# Substitutions in a helical minibinder against a MarR regulator

The starting design was a 74-residue minibinder that laid its second and third helices against a helical surface of a DNA-binding MarR family transcriptional regulator from Hyphomicrobiales. All structures and binding effects described here were inferred by computation, not observed in experiments.

Target sequence: MRVYTRIMDMDTCICTGLRQAAFDITEIYDSYLEPSGLKITMFRVLRRLSSAEQASITELAVIVGVDRSTLGRNLRVLERMNLVAFEEAEDARSRTIVLTALGRTTLAKATPLWVKAQTKMRSVLGEELKSVFVAMTKVKHAAEAQ

Starting design: MSSEERREEYARAFEKFAEEGRELFEEAESEEEMEDVIFKLVQRYYEITNNDTELAIAFGERLIDIREEVREER

Structure prediction before any mutation:
């Protein structure tokens, strides 16, 4: 028996609904990416790093769109997997993150899998996809206005 | 080869592979077959563009649009 009677009508809570949707879609993407060994959060980092070729932690956090502590944890995982490496900047005041050869190979394997997940979700959301993006943009703007 | 000539080469491959995708989607008998078409063609385009992830993603998104067009015609 599912225990959800306390929150059954909470599908009208906007925050709860969005958090549940985020959790659910993350699991879907992670499932599609599994053959690559990446989670969606790791894929996002590798994808952006590939485009930038190298980046400081601060730059990468902006590009990826997450706070620095979250990025730092993701980078330590990626480093342990040998997918990224830290290199000292020429001025020795900061470090840059670069994609390793294994990181590039892993990203190459993951990218078509990510496209399959996109294909699935565009099919699931159908005509409502545009409205979903509009809604997400409005939430983002409301948060930035604070 | 100039960067403009390379872009033109990638654009020609993009269009050629997109047309291949359309033909394969028209022949596909299941959603799984259509997903496999996308997977395979995105891999090929990835290789042709010398592992350019953003170009491969843009191509994948084009294939998804084509798949929806084929489904609407059925």
């Amino acid at each position: 028996m599912r225990v959800y009677t306390r929150i059954m009508d909470m599908d009208t809570c906007i925050c709860t609904g969005l958090r549940q949707a985020a959790f659910d879609i993350t699991e879907i993407y992670d499932s599609y990416l599994e053959p690559s060994g990446l989670k969606i959060t790791m894929f996002r980092v590798l994808r952006r790093l590939s485009s930038a070729e190298q980046a400081s932690i601060t730059e990468l956090a902006v590009i990826v769109g997450v706070d620095r502590s979250t990025l730092g944890r993701n980078l330590r995982v990626l480093e342990r997997m040998n997918l990224v490496a830290f290199e000292e900047a020429e001025d020795a005041r900061s470090r840059t993150i670069v994609l390793t050869a294994l990181g590039r190979t892993t990203l190459a394997k993951a990218t078509p899998l990510w496209v399959k997940a996109q294909t699935k979700m565009r099919s699931v959301l159908g005509e409502e996809l545009k409205s979903v993006f509009v809604a997400m943009t409005k939430v983002k703007h409301a948060a930035e206005a604070q | 080869m100039s960067s403009e000539e390379r872009r033109e080469e990638y654009a020609r491959a993009f269009e050629k592979f997109a047309e291949e995708g359309r033909e394969l989607f028209e022949e596909a008998e299941s959603e799984e077959e259509m997903e496999d078409v996308i997977f395979k063609l995105v891999q090929r385009y990835y290789e042709i563009t010398n592992n350019d992830t953003e170009l491969a993603i843009a191509f994948g998104e084009r294939l998804i649009d084509i798949r929806e067009e084929v489904r609407e015609e059925r």

From binder helix 2, Ile38, Phe39, Val42, Gln43 and Tyr46 covered the target between Ala108 and Thr119, while Asp36 paired with target Lys116. On helix 3, Ile57 rested against target Arg47, Thr111 and Trp114, and Ile64 against Gln118, Thr119 and Arg122. Binder Glu54 formed salt bridges with target Arg47 and Arg48, and Asp65 formed one with Arg122. Each mutant was made from, and compared with, the best design so far.

## Around target Ala108 and Thr111

The first mutant combined tyrosine 46 to tryptophan with alanine 56 to proline, and it was predicted to weaken binding greatly. Binder Tyr46 had lain against target Ala108 and Thr111, which Ala56 only grazed. No reliable complex emerged. The larger ring may have crowded the interface, or proline may have disrupted helix 3, but the paired changes left this unresolved.

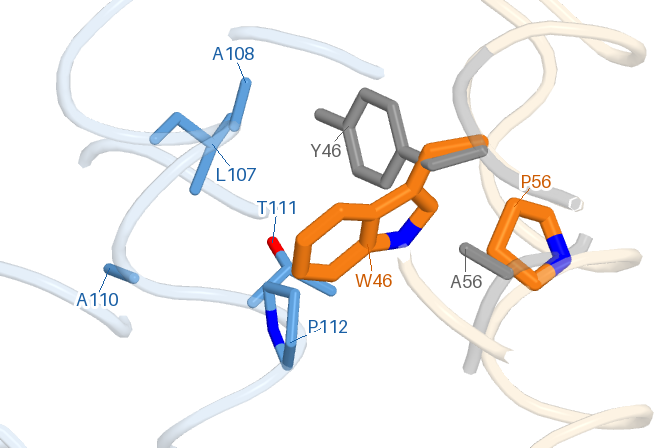
Tyrosine 46 to tryptophan and alanine 56 to proline are overlaid on the earlier pose near target Ala108 and Thr111, with old side chains gray, new ones orange and target residues blue. The close-ups each come from a single predicted structure, whose polar contacts are dashed; only those that persist from model to model count as bonds in the text.

With asparagine 51 to leucine, predicted affinity was essentially unchanged. This binder loop position had lacked a steady partner, and leucine reached target Ala108. However, binder Glu54 lost its hydrogen bond to target Ser51, and the substitution was not kept.

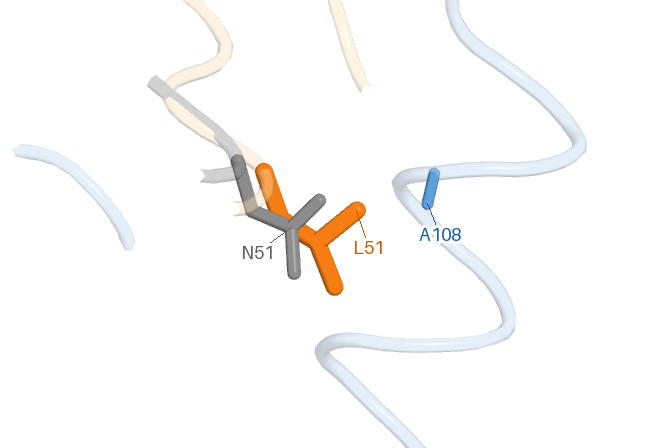
Asparagine 51 to leucine is shown beside target Ala108.

Alanine 56 to methionine underperformed severely in silico. The binder's alanine had scarcely reached target Thr111, yet the mutant could not be placed with confidence. A long side chain probably lacked room here, either at the interface or within the binder itself.

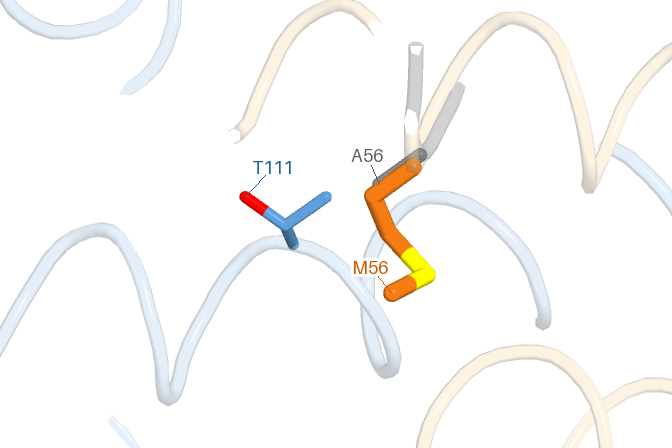
Alanine 56 to methionine is shown near target Thr111.

Predicted affinity was also far lower with isoleucine 57 to proline. The binder's contacts with target Arg47, Thr111 and Trp114 gave way to an uncertain arrangement. Proline has no backbone amide hydrogen to donate, so it probably distorted helix 3 as well as removing nonpolar surface.

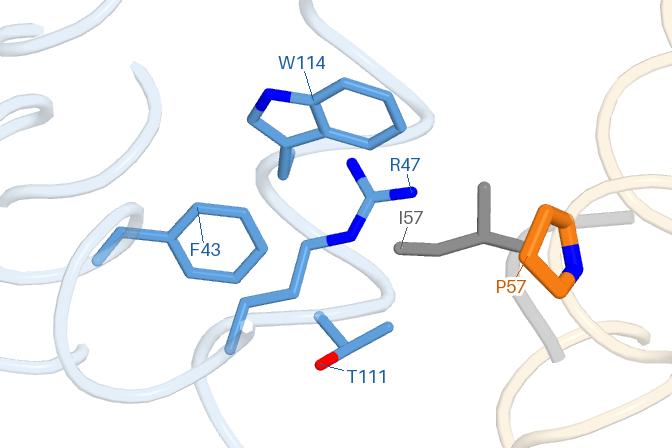
Isoleucine 57 to proline is overlaid on the earlier pose near target Arg47, Thr111 and Trp114.

## The amino terminus and the charged rim

Methionine 1 to glutamine made no appreciable difference in silico. Neither residue at the binder's amino terminus held a lasting contact with the target, and methionine stayed.

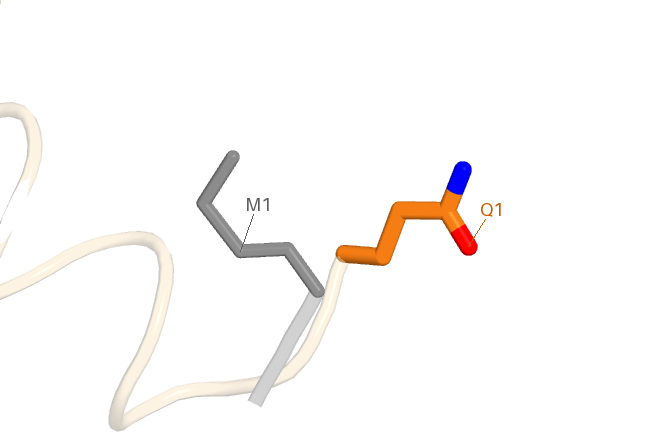
Methionine 1 to glutamine is shown with no target residue close enough to draw.

Aspartate 65 to leucine was predicted to weaken binding. Leucine could not replace the salt bridge to target Arg122 and found no other partner. Binder Ile38, Glu54 and Ile57 each lost a contact too, suggesting a wider shift in the interface.

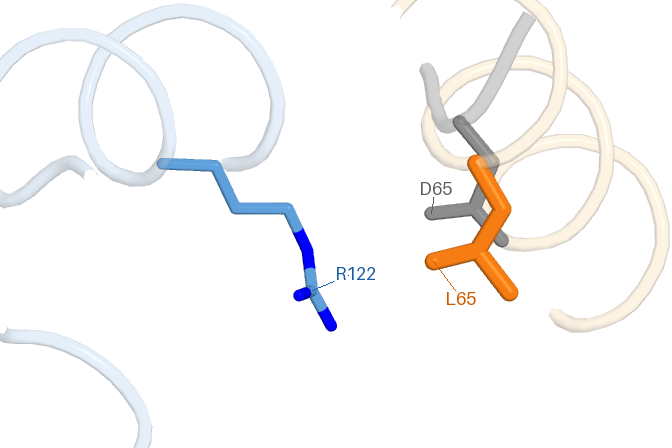
Aspartate 65 to leucine is shown near target Arg122.

Aspartate 65 to asparagine left predicted affinity about level. The neutral amide only brushed target Arg122, so the salt bridge appeared dispensable. Taken with the leucine mutant, this suggested that polarity mattered more than charge at this helix 3 position. Aspartate was retained.

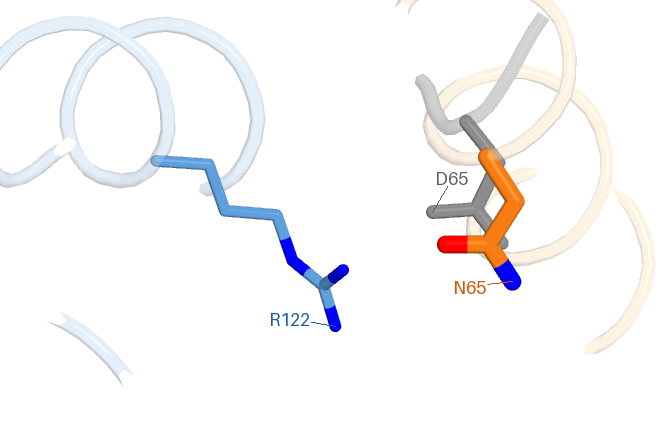
Aspartate 65 to asparagine is shown near target Arg122.

On helix 2, glutamate 35 to tryptophan underperformed in silico. Glutamate had made only glancing contact with target Tyr32 and Lys116, whereas tryptophan lay against the lysine. Meanwhile binder Glu54 parted from target Ser51, and binder Ile57 from Thr111. The bulky ring may have gained its contact by unsettling the fit elsewhere.

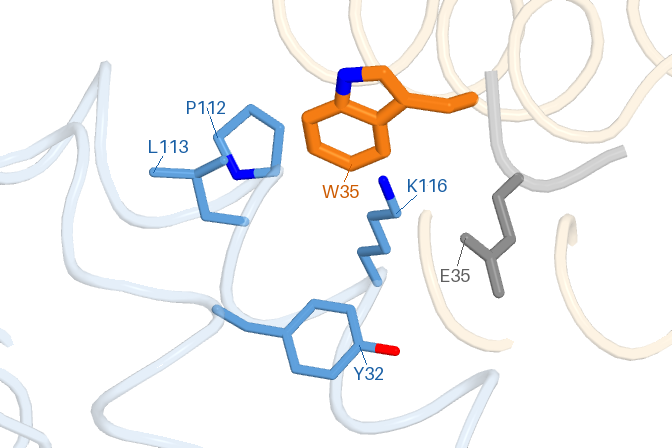
Glutamate 35 to tryptophan is shown near target Tyr32 and Lys116.

## Along helix 3

Isoleucine 57 to phenylalanine, together with arginine 67 to glutamate, gave a much lower predicted affinity. The complex was too uncertain for contacts to be assigned. Phenylalanine may have overfilled the space beside target Trp114, although the charge reversal at binder Arg67, which had skimmed target Thr119 and Ser123, could also have contributed.

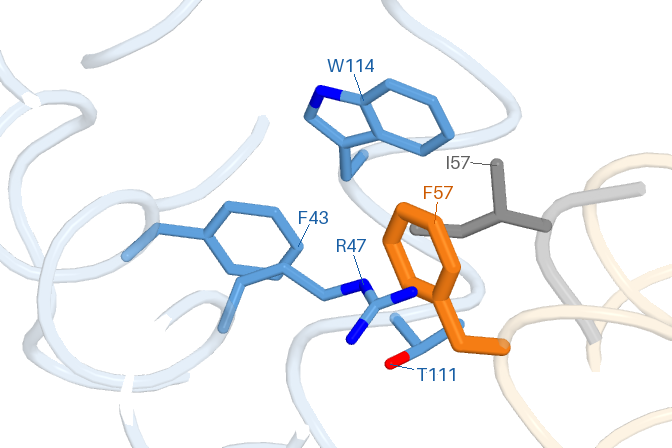
Isoleucine 57 to phenylalanine is shown near target Arg47, Thr111 and Trp114.

Glutamate 61 to tyrosine was predicted to strengthen binding, and this mutant became the best design so far. Glutamate had hovered near target Trp114, Gln118 and Arg122. Tyrosine hydrogen-bonded to Gln118 and lay against Arg122, a plausible fit for an aromatic ring with a polar tip. Binder Glu35 also settled against target Lys116, while Asp65 lost its salt bridge.

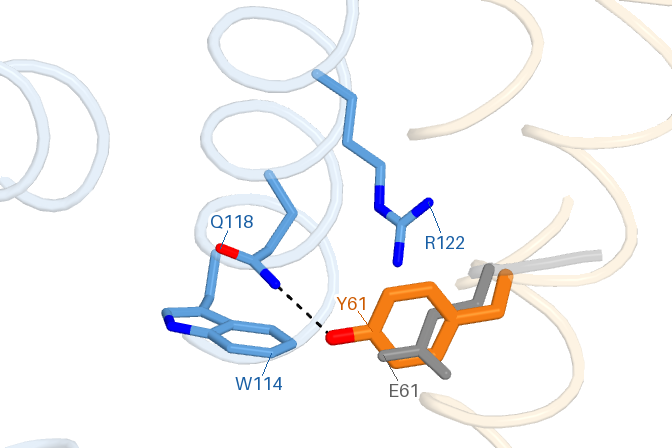
Glutamate 61 to tyrosine is shown with target Trp114, Gln118 and Arg122.

## Helix 2 and the flanking positions

A mutant carrying aspartate 36 to tryptophan and arginine 71 to serine underperformed the Tyr61 design in silico. It gave up the salt bridge to target Lys116 and the hydrogen bond to target Ser123, and neither new residue found a steady partner. Binder Glu35 also left Lys116. Either substitution could have been responsible.

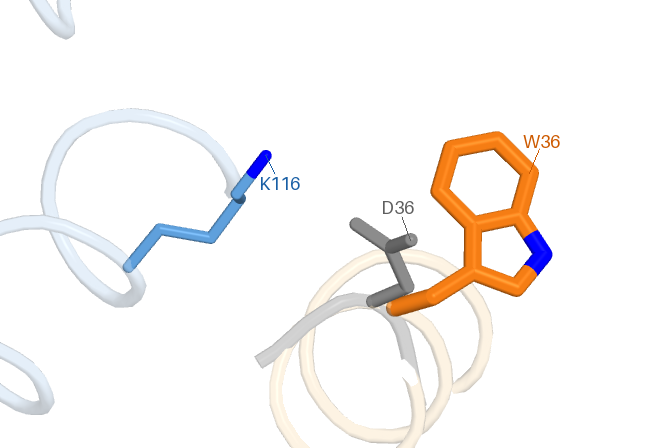
Aspartate 36 to tryptophan is shown near target Lys116.

Predicted affinity was far higher with tyrosine 46 to leucine, which was carried forward alongside Tyr61. Leucine kept the contacts with target Ala108 and Thr111 and added Pro112. Binder Asn51 now reached Ala108 as well, although Glu54 lost its hydrogen bond to target Ser51. A compact aliphatic side chain probably nested against these small residues better than a broad ring did.

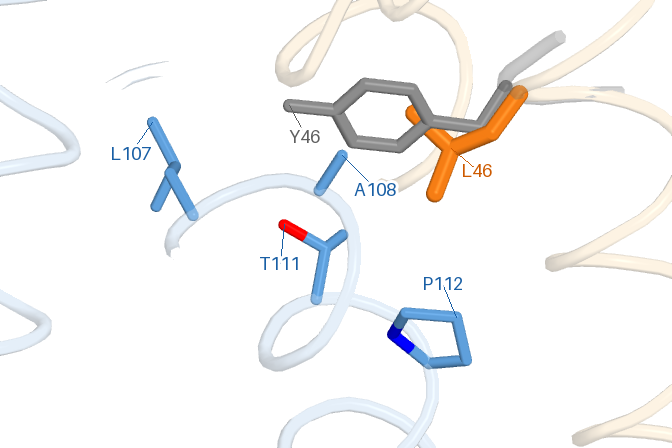
Tyrosine 46 to leucine is shown with target Ala108, Thr111 and Pro112.

Pairing isoleucine 38 to tyrosine with threonine 53 to glutamine was predicted to weaken binding. Binder Tyr38 exchanged target Thr119 for Pro112 and Lys116, hydrogen-bonding to the proline's backbone. On helix 3, Gln53 stayed against target Leu107 and added a hydrogen bond to Thr111. Around Lys116, binder Glu35 traded its packing for a salt bridge while Asp36 lost its own. The rearrangement may have cost more than the new bonds supplied, but neither substitution was tested alone.

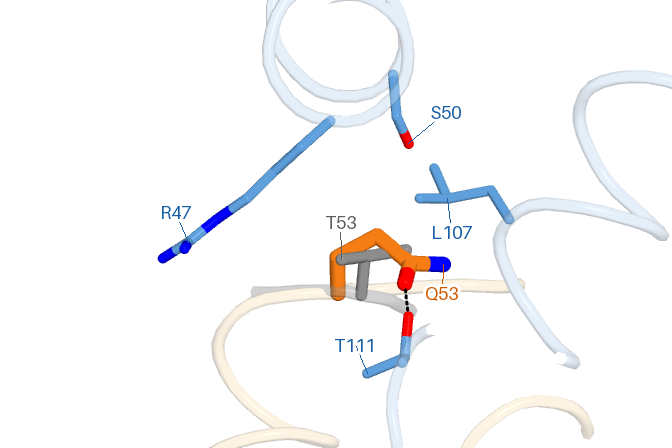
Threonine 53 to glutamine is shown near target Leu107 and Thr111.

Arginine 71 to tryptophan had little effect on predicted affinity and was not adopted. Binder positions 71 and 67 both lost hydrogen bonds to target Ser123, while polar contacts appeared elsewhere, including a salt bridge from binder Glu68 to target Arg122. The end of helix 3 seemed able to do without Arg71.

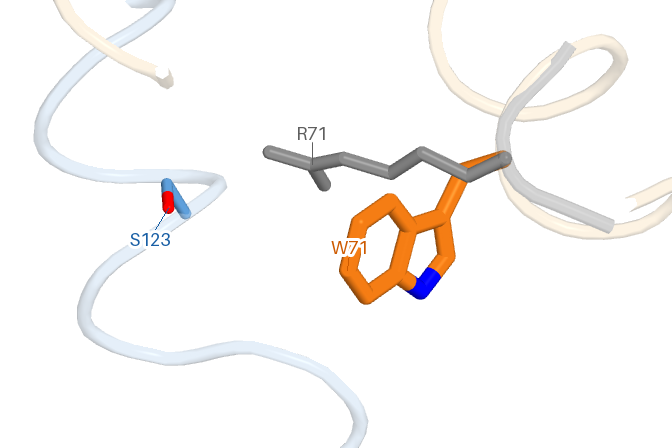
Arginine 71 to tryptophan is shown near target Ser123.

Glutamate 31 to tyrosine, combined with asparagine 51 to aspartate, underperformed by a wide margin in silico. Binder Glu31 had been at the fringe of target Ser123, and Asn51 had touched Ala108. No dependable complex was obtained. A charge beside the nonpolar alanine may have been costly, though the tyrosine's part remained unknown.

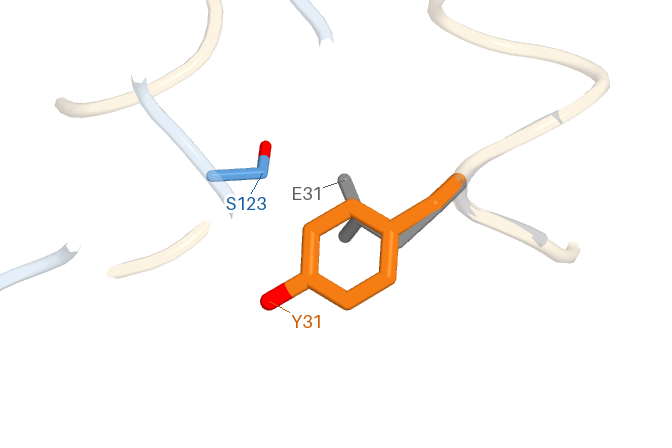
Glutamate 31 to tyrosine is overlaid on the earlier pose near target Ser123.

## Around target Arg47, Lys116 and Arg122

Glutamate 54 to tyrosine was predicted to weaken binding sharply. The salt bridge to target Arg47 disappeared, and the ring made no stable contact in its place. Binder Thr53 gained contacts with target Ala108 and Thr111, while Leu46 lost Thr111. Unlike position 61, this site appeared to depend on its carboxylate.

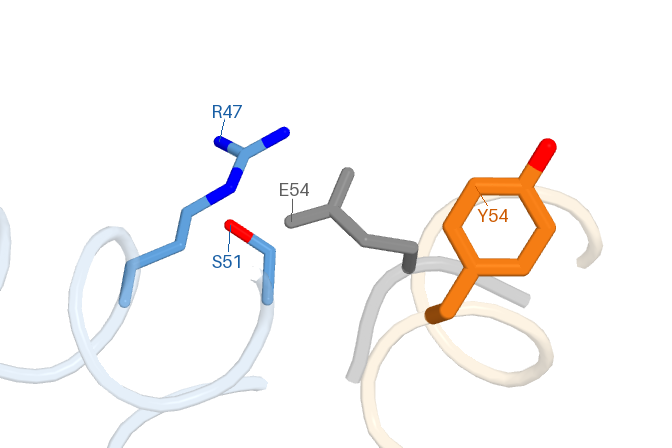
Glutamate 54 to tyrosine is shown near target Arg47 and Ser51.

Isoleucine 57 to leucine lowered predicted affinity greatly. Leucine touched the same target residues, Arg47, Thr111 and Trp114, but the surrounding contacts shifted. Binder Glu54 lost its salt bridge, Val42 lost target Val115, and Leu46 lost Thr111, while Ile38, Thr53 and Arg67 gained partners. Moving the side chain's branch point may have been enough to change how the helices sat.

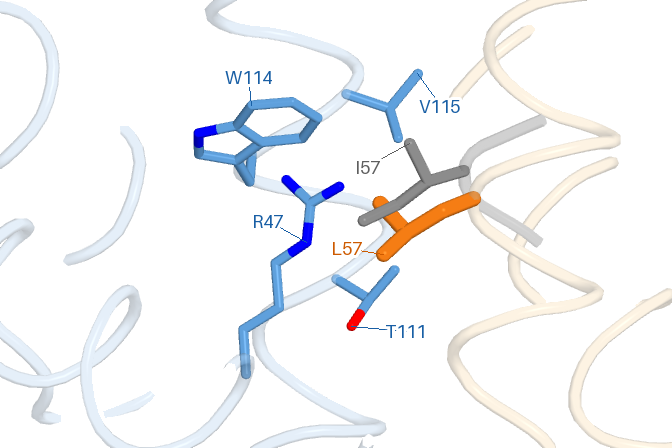
Isoleucine 57 to leucine is shown with target Arg47, Thr111 and Trp114.

Aspartate 36 to asparagine performed about equally in silico, and aspartate remained. A hydrogen bond to target Lys116 replaced the salt bridge, suggesting that a neutral polar partner was sufficient for this lysine.

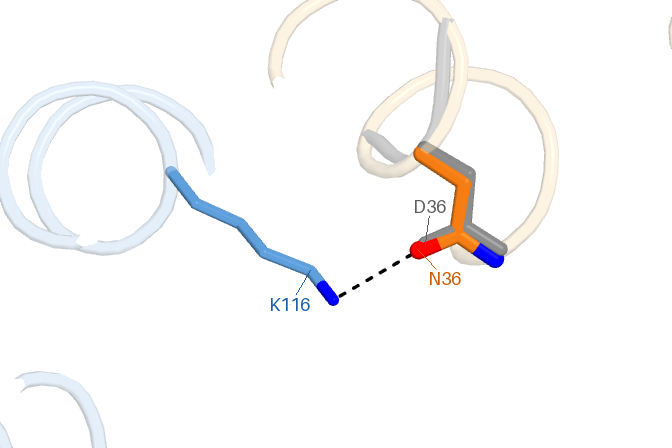
Aspartate 36 to asparagine is shown beside target Lys116.

The mutant with asparagine 51 to leucine and isoleucine 64 to methionine outperformed the best design so far in silico, and both substitutions were kept. Binder Leu51 maintained the contact with target Ala108. Position 64, which by then touched only target Thr119 and Arg122, regained Gln118, perhaps through methionine's longer, flexible chain. Binder Glu54 recovered its hydrogen bond to target Ser51, while Leu46 lost Thr111. Leu51 alone had been neutral, but in a different background, so the gain could not be assigned to Met64 with certainty.

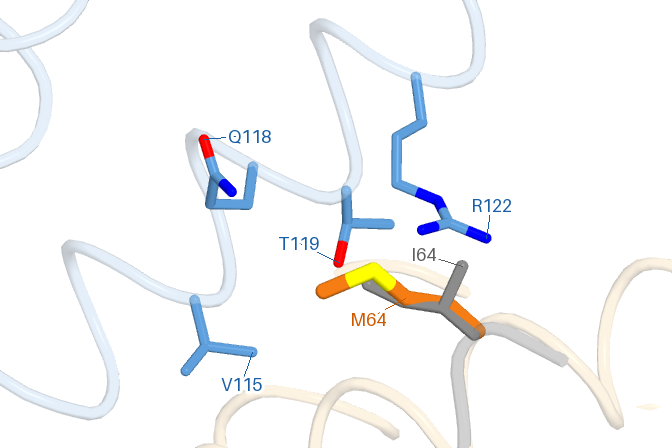
Isoleucine 64 to methionine is shown with target Gln118, Thr119 and Arg122.

## The whole interface

The best design overall carried Leu46, Leu51, Tyr61 and Met64. Its interface was modelled with confidence, and its predicted affinity was far higher than that of the starting design.

Final design: MSSEERREEYARAFEKFAEEGRELFEEAESEEEMEDVIFKLVQRYLEITNLDTELAIAFGYRLMDIREEVREER

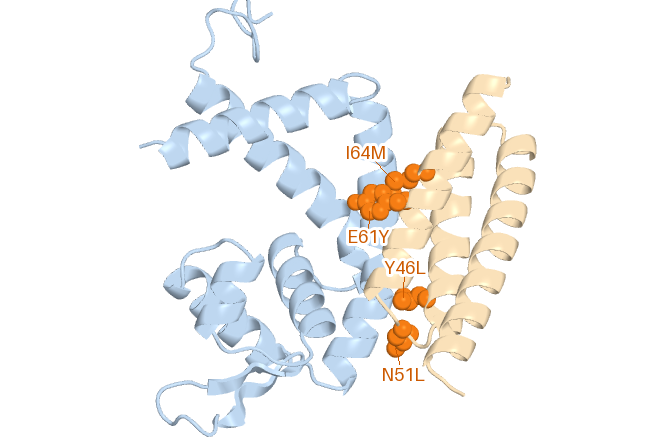
The final complex is shown with the target pale blue, the binder pale orange and the side chains that differ from the start as orange spheres.

The predictions favored closely fitted nonpolar side chains along the target helix running from Ala108 to Arg122. On the binder, that meant leucine at 46 against Ala108 and Pro112, and specifically isoleucine at 57 against Arg47, Thr111 and Trp114. Binder Ile38, Phe39 and Val42 completed this surface, though none was tested alone. Leu51 and Met64 were favored as a pair.

Among the polar contacts, the predictions favored glutamate at 54 opposite target Arg47, and tyrosine at 61 opposite target Gln118 and Arg122. Binder positions 36 and 65 accepted either aspartate or asparagine, while positions 1 and 71 tolerated change.

The predictions disfavored proline within helix 3, methionine in place of the small Ala56, and large hydrophobic replacements for the acidic residues at binder positions 35, 54 and 65. Added bulk or an extra contact was no guarantee of higher predicted affinity, particularly when neighboring contacts were displaced.